The target was a sulfurtransferase.

Target sequence: MADILGAKVDEEGFLVDLGDWSKEIAEQMAKDDDVSLSEEHWDVINFLREYFEEYQIAPAVRVLTKAIAKRMGKDKGNSKYLYSLFPYGPGKQGCRFAGLPKPTGCI

Starting nanobody (numbered sequentially, not by an antibody scheme): QLQLVESGGGLVQAGGSMRLSCAASGSILYFRFGWHRQAPGKQRELVAAIGRSRTEYDDSVKGRFTISRDNTKNTVYLQMNSLKVEDTAVYYCARLRLVDNEWAYWGQGTQVTVSS

Backbone model:
């Protein structure tokens, strides 16, 4: 069982215990993927964490793109922009950095 | 909103055992839960915590208390053995909130009284 900064992760790098998450863990995960977390990345990560706290499921892609459009402008509320932030998938990579379970839906 | 309900408290003689239950209104699977206690005139203190992968215990209860969980019943337990008078307190269950890592969703509490 691998770990990251003392927290257990599964074979795909998702946190096993969501209570272990920290900003430092998110930054290390991003570094391992050659991603530098910008303010825009953090906006998405924070939205995912807030959404999961409330609903206990990852948002559908349309929910995420609508939220990003509202916060960053309509030109950024789309899959193309989200993949520019999260090259390995805004749902999968975004949830991993956010310390959330692997999404089972289409995001 | 998540609701937590504690049960299982009561009066017990020193050296005895007691098991507390914390029933959750939703899934507990991914989340971290803590049993806390507040003795008269004292601050509430964390006694034990359990997440999906690990447990933690206050030094005063190590070896005597065991925290556990049943994900199919959405219930967290605290098994208390070798009870001492100083374990007398109201015991509370709470869940760690993801957005700020603060204990939240507190139950109403259950009284544990240990007599000599």
């Amino acid at each position: 069982m691998a770990d990251i900064l003392g927290a257990k992760v599964d074979e795909e790098g998702f946190l096993v215990d969501l209570g272990d998450w920290s900003k430092e863990i998110a930054e290390q995960m991003a570094k391992d993927d050659d991603v530098s977390l910008s303010e825009e990345h953090w906006d998405v990560i924070n939205f995912l964490r807030e959404y999961f706290e409330e609903y206990q499921i990852a948002p559908a892609v349309r929910v995420l793109t609508k939220a990003i459009a509202k916060r960053m402008g309509k030109d950024k509320g789309n899959s193309k922009y989200l993949y520019s932030l999260f090259p390995y998938g805004p749902g999968k990579q975004g949830c991993r950095f956010a310390g959330l379970p692997k999404p089972t839906g289409c995001i | 909103q998540l609701q937590l309900v504690e049960s299982g408290g009561g009066l017990v003689q020193a050296g005895g055992s007691m098991r507390l239950s914390c029933a959750a209104s939703g899934s507990i699977l991914y989340f971290r839960f803590g049993w806390h206690r507040q003795a008269p005139g004292k601050q509430r203190e964390l006694v034990a915590a359990i997440g999906r992968s690990r447990t933690e215990y206050d030094d005063s209860v190590k070896g005597r208390f065991t925290i556990s969980r049943d994900n199919t019943k959405n219930t967290v337990y605290l098994q208390m053995n070798s009870l001492k008078v100083e374990d007398t307190a109201v015991y509370y269950c709470a869940r760690l909130r993801l957005v700020d890592n603060e204990w939240a969703y507190w139950g109403q509490g259950t009284q544990v009284t240990v007599s000599s």

All structures and outcomes here reflect computed predictions of the interface, not laboratory measurements.

## Round 1

The starting design received Y30M/G51Y/V99Y. Y30 had rested against target L18 and P101, G51 had grazed D17, and V99 had contacted E50 and E53. After these mutations, the binder was predicted to hold the target far more loosely. No reliable binding mode emerged, and no single mutation could be blamed.

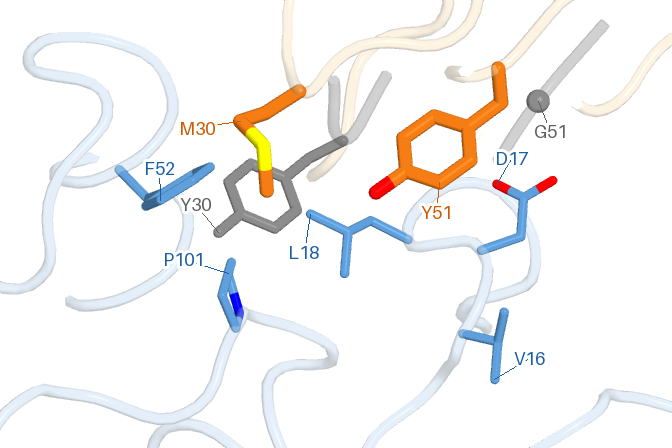
Y30M/G51Y near target D17, L18 and P101, with old side chains gray, new ones orange and target residues blue. Only one of the repeated predictions is pictured each time, with dashes for its possible hydrogen bonds; the text goes by what most predictions agree on, which may be fewer bonds.

## Round 2

F31Y added a hydroxyl to a ring lying against target F52 and Q56. Under this mutation, predicted affinity went down. The variant could not be placed reliably; the site may have lacked room for a larger, more polar ring.

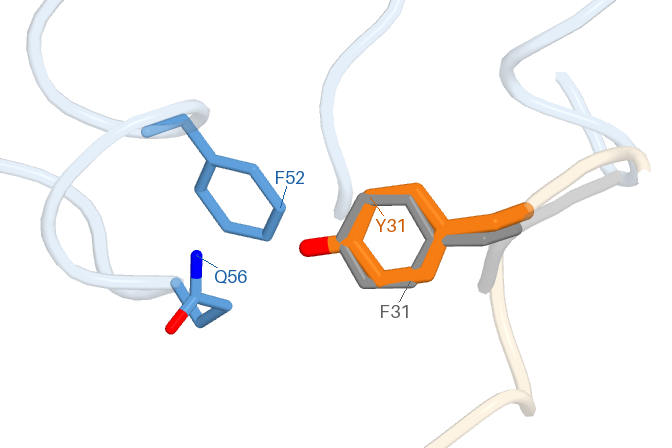
F31Y beside target F52 and Q56.

## Round 3

R52Y/R54G replaced two CDR2 arginines. R52 had contacted target V16 and D17, and R54 had formed a salt bridge with D20. Once both mutations were made, the modelled grip was far looser. No dependable complex formed, possibly because the D20 salt bridge was removed, although neither mutation was isolated.

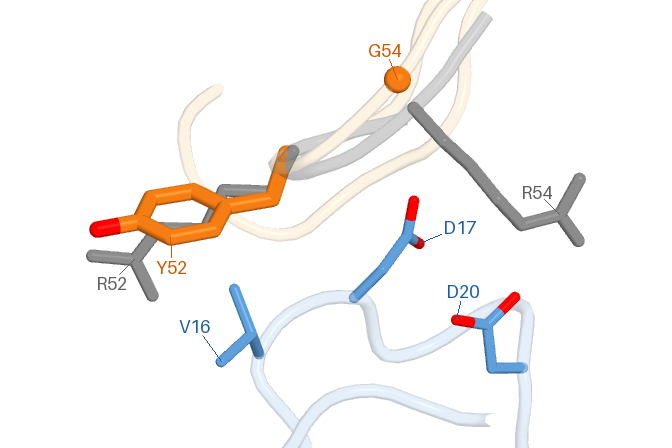
R52Y/R54G with target V16, D17 and D20.

## Round 4

R32K altered the CDR1 residue salt-bridged to target D17. Bearing this substitution, the binder bound with essentially unchanged predicted strength. K32 made no lasting contact, while binder R52 left target D17 and binder R97 reached target E53. The salt bridge appeared dispensable here.

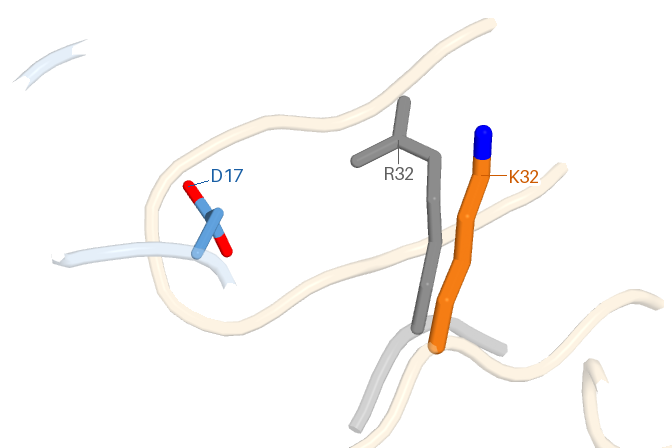
R32K beside target D17.

## Round 5

G51Y/R95F/L98W spanned CDR2 and CDR3. G51 had grazed target D17, and R95 had paired with target E53. L98 had contacted target F52, with backbone hydrogen bonds to R49 and E53. With these mutations, computed affinity fell sharply. The binder found no clear placement; added bulk or the lost salt bridge could have been responsible.

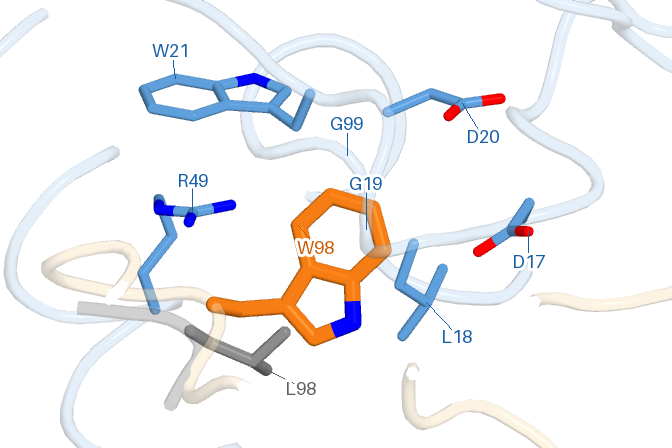
L98W overlaid on the earlier design's pose, near target L18, G19 and R49.

## Round 6

L96E/A104S changed two CDR3 residues. L96 had brushed target G19, and A104 had made no persistent contact. Afterwards, the binder was expected to hold on about as tightly as the best design so far. Neither new residue engaged the target steadily. Binder R97 and L98 gained contacts with target E53 and L18, perhaps offsetting those that binder R32 and R52 lost with D17.

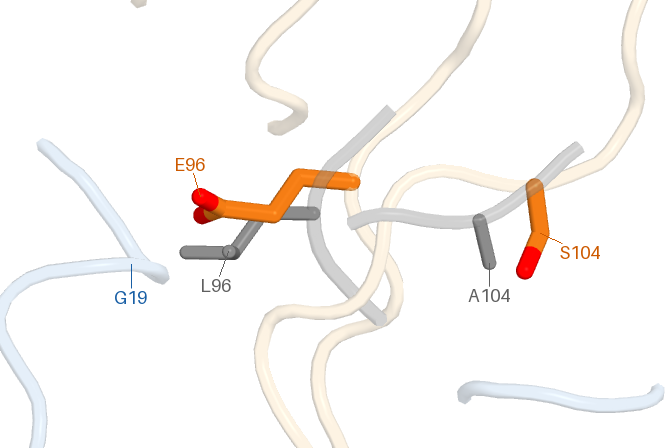
L96E/A104S with target G19.

## Round 7

G51H/R52Y/S53K rewrote a CDR2 stretch that had lain along target V16 and D17. Under these mutations, predicted affinity went down steeply, leaving no trustworthy pose. Every variant that enlarged G51 had fared badly, suggesting limited room there, but each also carried other mutations.

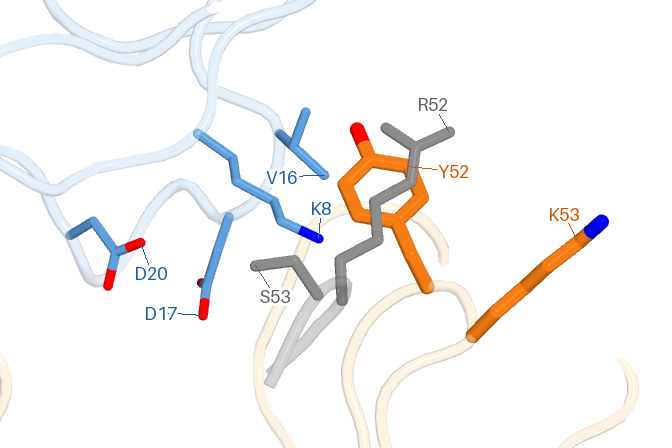
R52Y/S53K near target K8, V16, D17 and D20.

## Round 8

S53Y/V99T replaced a serine touching target V16 and a valine touching target E50 and E53. Once they were made, the binder was predicted to grip more tightly, and both were carried forward.

Y53 lay against target K8, V16 and D17, hydrogen bonding to D20 and the K8 backbone, whereas T99 kept the valine's partners. Binder Y30 and R52 gained hydrogen bonds to the target backbone at L18 and V16, and binder R97 met target E53. The tyrosine's broad ring and hydroxyl offered a plausible explanation, though it was not tested alone.

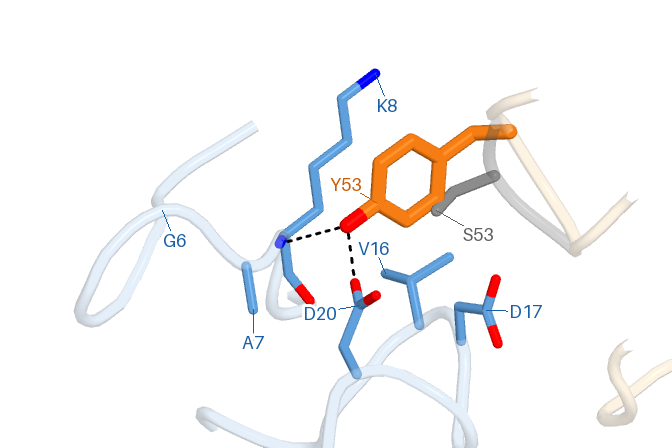
S53Y among target K8, V16, D17 and D20.

## Round 9

Y30N/F33Y/R52P came next. Y30 had contacted target L18 and P101, F33 had lacked a steady partner, and R52 had hydrogen bonded to target V16 and D17. Bearing these substitutions, the binder was computed to bind far less strongly, with no well-defined pose. Proline may have distorted the CDR2 backbone, or asparagine may have covered the hydrophobic patch poorly.

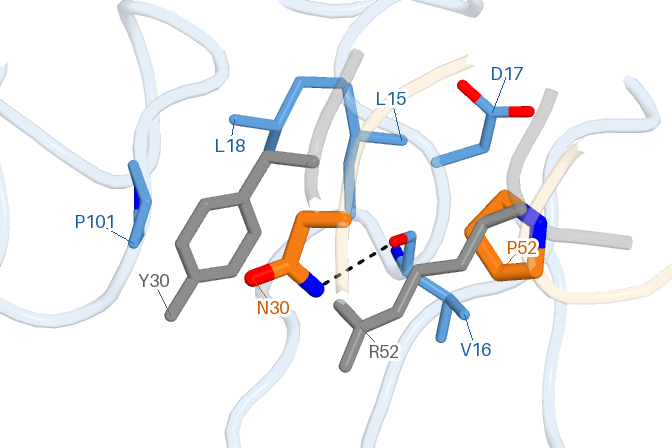
Y30N/R52P near target V16, D17, L18 and P101.

## Round 10

The binder was modified through R52T/L96E/T99V. R52 had engaged target V16 and D17, L96 had made no stable contact, and T99 had touched target E50 and E53. Predicted affinity fell greatly, and the placement became uncertain. Because E96 and V99 had been tolerated earlier, R52T was the likeliest, though unproven, cause.

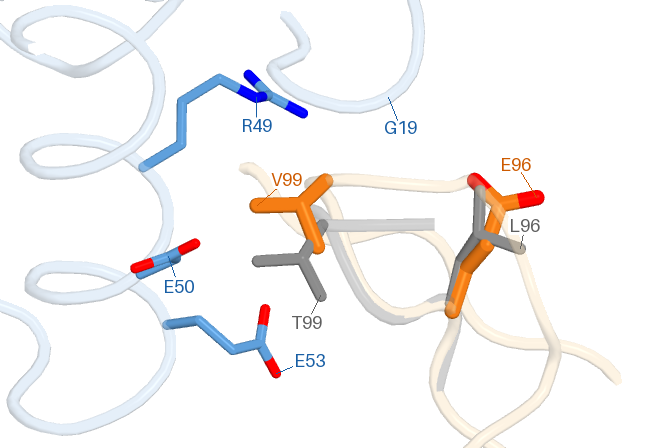
L96E/T99V overlaid on the earlier pose, with target G19, R49, E50 and E53.

## Round 11

In R52E/R97K/T99L, the original R52 had engaged target V16 and D17, R97 had touched E53, and T99 had touched E50 and E53. After these mutations, the modelled binder held on more tightly than the best design so far, and all three were kept.

E52 retained its packing and backbone hydrogen bond to target D17, but lost the bond to V16. K97 stayed against target E53, and L99 additionally reached R49. Binder R32 gained packing against target D17, while Y53 left V16. Leucine's longer reach may have helped, but the contributions were not separated.

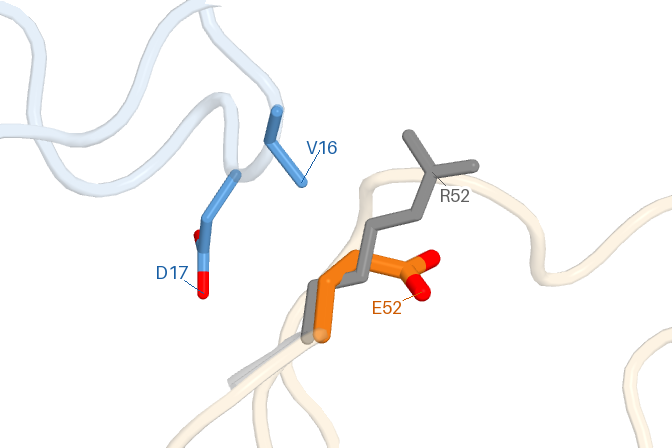
R52E beside target V16 and D17.

## Round 12

Y53E replaced the tyrosine that had lain against target K8 and D17 and hydrogen bonded to D20 and the K8 backbone. Under this mutation, computed affinity went down markedly. The glutamate formed a salt bridge with target K8 and touched V16, while binder R32 and L98 lost packing against target D17 and F52. An ion pair apparently could not replace the ring and its hydrogen bonds.

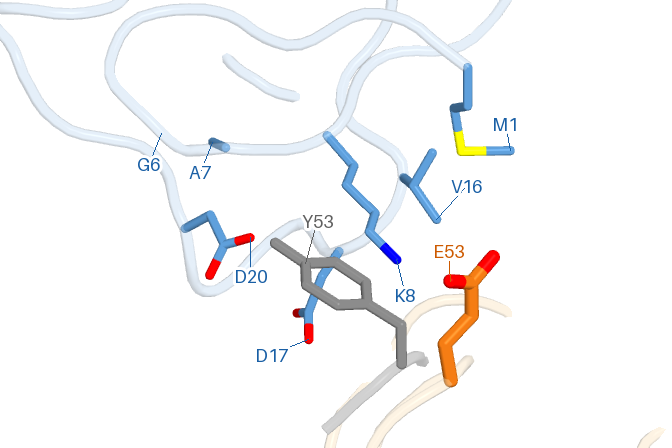
Y53E among target K8, V16, D17 and D20.

## Round 13

F31L replaced the ring that by then contacted target L18, F52 and Q56. Once it was made, the binder was expected to grip more tightly, and the mutation was carried forward. L31 only skimmed target L18 and F52, while binder Y105 gained a hydrogen bond to the backbone of target E53. Together with F31Y, this suggested that a smaller side chain let the binder settle better.

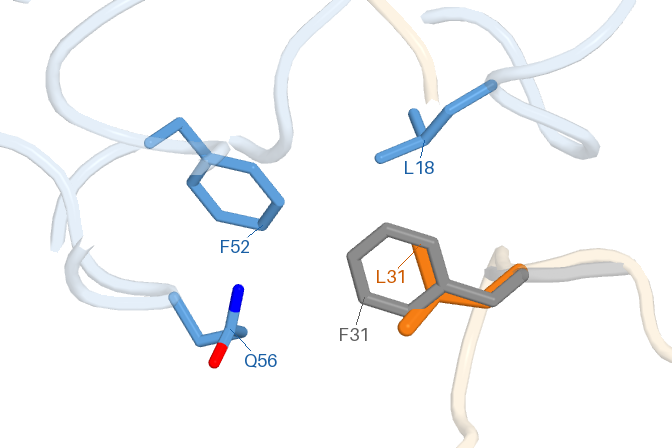
F31L near target L18, F52 and Q56.

## Round 14

Y105L replaced a CDR3 tyrosine hydrogen bonded to the side chain and backbone of target E53. Bearing this substitution, the binder bound with about the same predicted strength, and Y105 was retained. L105 had no regular partner, but binder L99 gained a backbone hydrogen bond to target E53, which may have compensated.

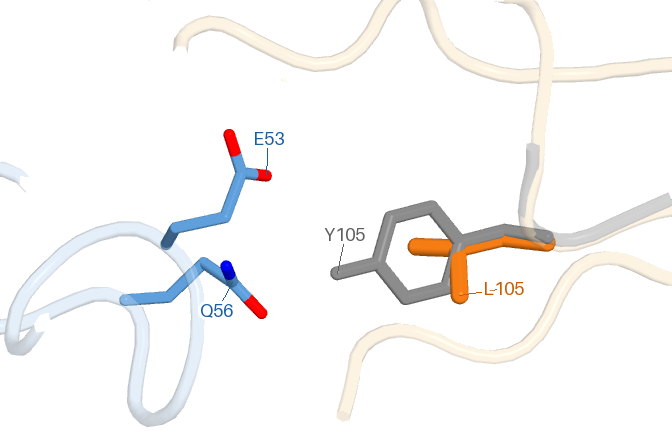
Y105L with target E53 and Q56.

## Round 15

The binder was modified through K97N, at a lysine resting against target E53. Its predicted affinity fell sharply, and no reliable pose remained. Since arginine and lysine had both been accommodated, a long, positive side chain seemed preferred beside this glutamate.

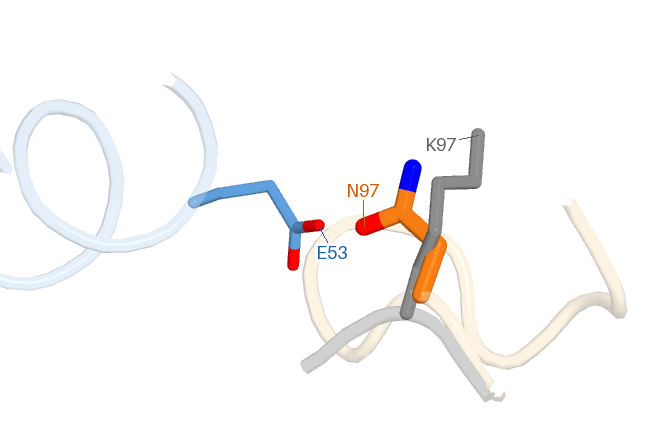
K97N overlaid on the earlier pose, beside target E53.

## Round 16

E52I/Y53D/L98D affected two loops. E52 had contacted target V16 and D17; Y53 had engaged K8, D17 and D20; and L98 had met L18, R49, F52 and E53. Afterwards, the binder was predicted to hold on far more loosely, without a clear binding mode. Short, charged aspartates probably replaced the ring and the leucine poorly, though the effects were not separated.

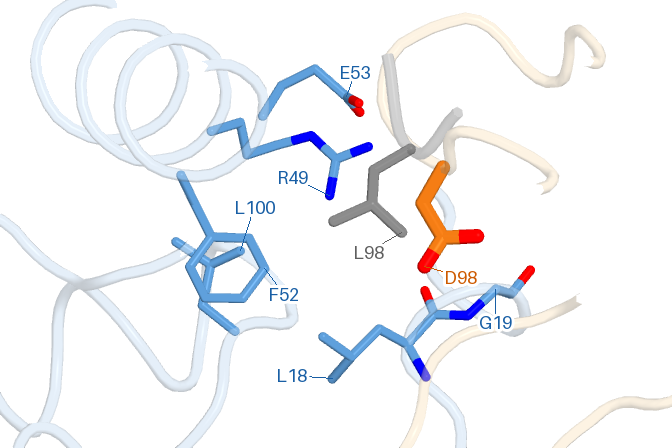
L98D overlaid on the earlier pose, near target L18, R49, F52 and E53.

## Round 17

R32H replaced an arginine that by then touched target G19 and formed salt bridges with D17 and D20. Under this mutation, expected affinity went down steeply, and the complex was poorly defined. Lysine had been tolerated in the starting design, so this acidic patch may have favored a positive charge, which histidine largely lacks.

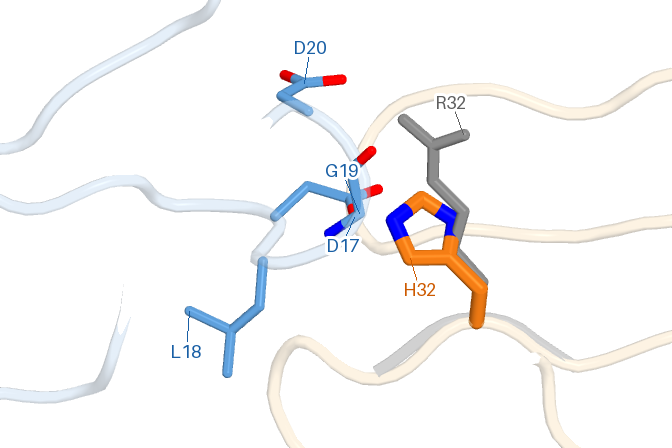
R32H overlaid on the earlier pose, with target D17, G19 and D20.

## Round 18

L98R changed the leucine that had sat against target L18 and F52, with backbone hydrogen bonds to R49 and E53. Once it was made, the computed grip was far looser. No convincing pose was found, consistent with a charged side chain being unsuited to this hydrophobic patch.

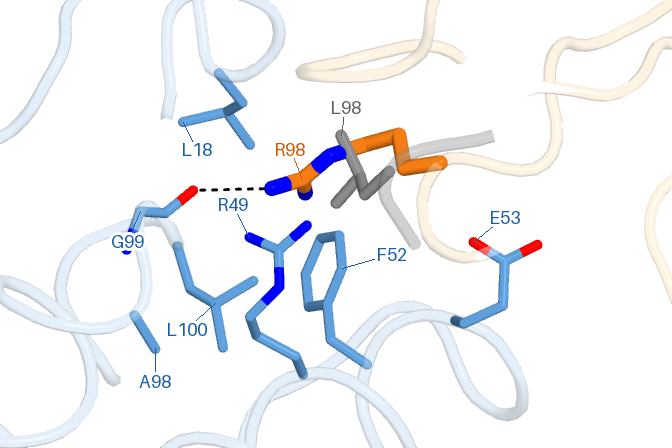
L98R among target L18, R49, F52 and E53.

## Round 19

Y53E was tried again, now alongside L31, replacing the tyrosine that engaged target K8, D17 and D20. Bearing this substitution, the binder was predicted to bind far less strongly. The glutamate again paired with target K8, but binder E52 lost its backbone hydrogen bond to target D17. Loss of the ring and repulsion from the nearby aspartates probably outweighed the salt bridge.

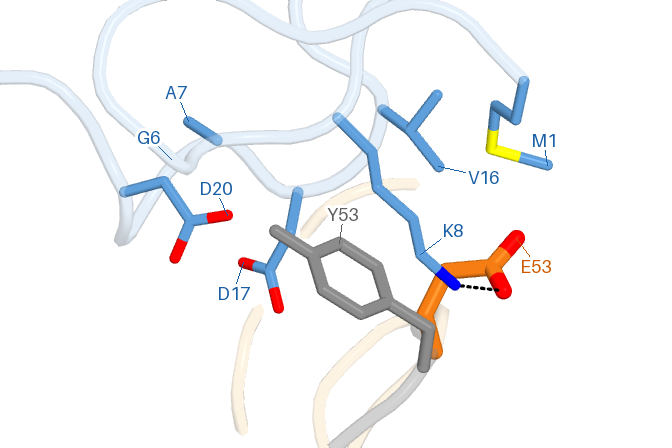
Y53E near target K8, V16, D17 and D20.

## Final design and target preferences

The best design carried F31L/R52E/S53Y/R97K/V99L and was predicted, with a well-defined interface, to bind far more strongly than the starting nanobody.

Final sequence: QLQLVESGGGLVQAGGSMRLSCAASGSILYLRFGWHRQAPGKQRELVAAIGEYRTEYDDSVKGRFTISRDNTKNTVYLQMNSLKVEDTAVYYCARLKLLDNEWAYWGQGTQVTVSS

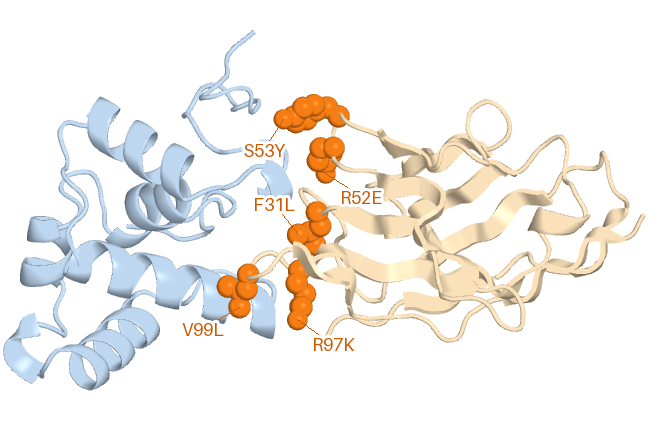
The final complex, with the target pale blue, the binder pale orange and side chains that differ from the start as orange spheres.

Around target D17 and D20, the predictions favored tyrosine at binder position 53 and a positive residue at 32, with R54 also pairing with D20. Position 52 kept its backbone hydrogen bond to target D17 as either arginine or glutamate. At the hydrophobic patch of target L18, F52 and P101, they favored leucine at binder position 98 and leucine over an aromatic ring at 31, alongside Y30. Around target E53, the preferred binder presented R95, a long positive residue at 97 and L99, whereas Y105 was replaceable. Positions 30, 51, 52, 54, 95 and 99 were changed only in combinations, so their requirements remained less certain.

The predictions argued against an acid at 53, a charge at 98, histidine at 32, asparagine at 97, tyrosine at 31 and, more tentatively, a bulky residue in place of G51.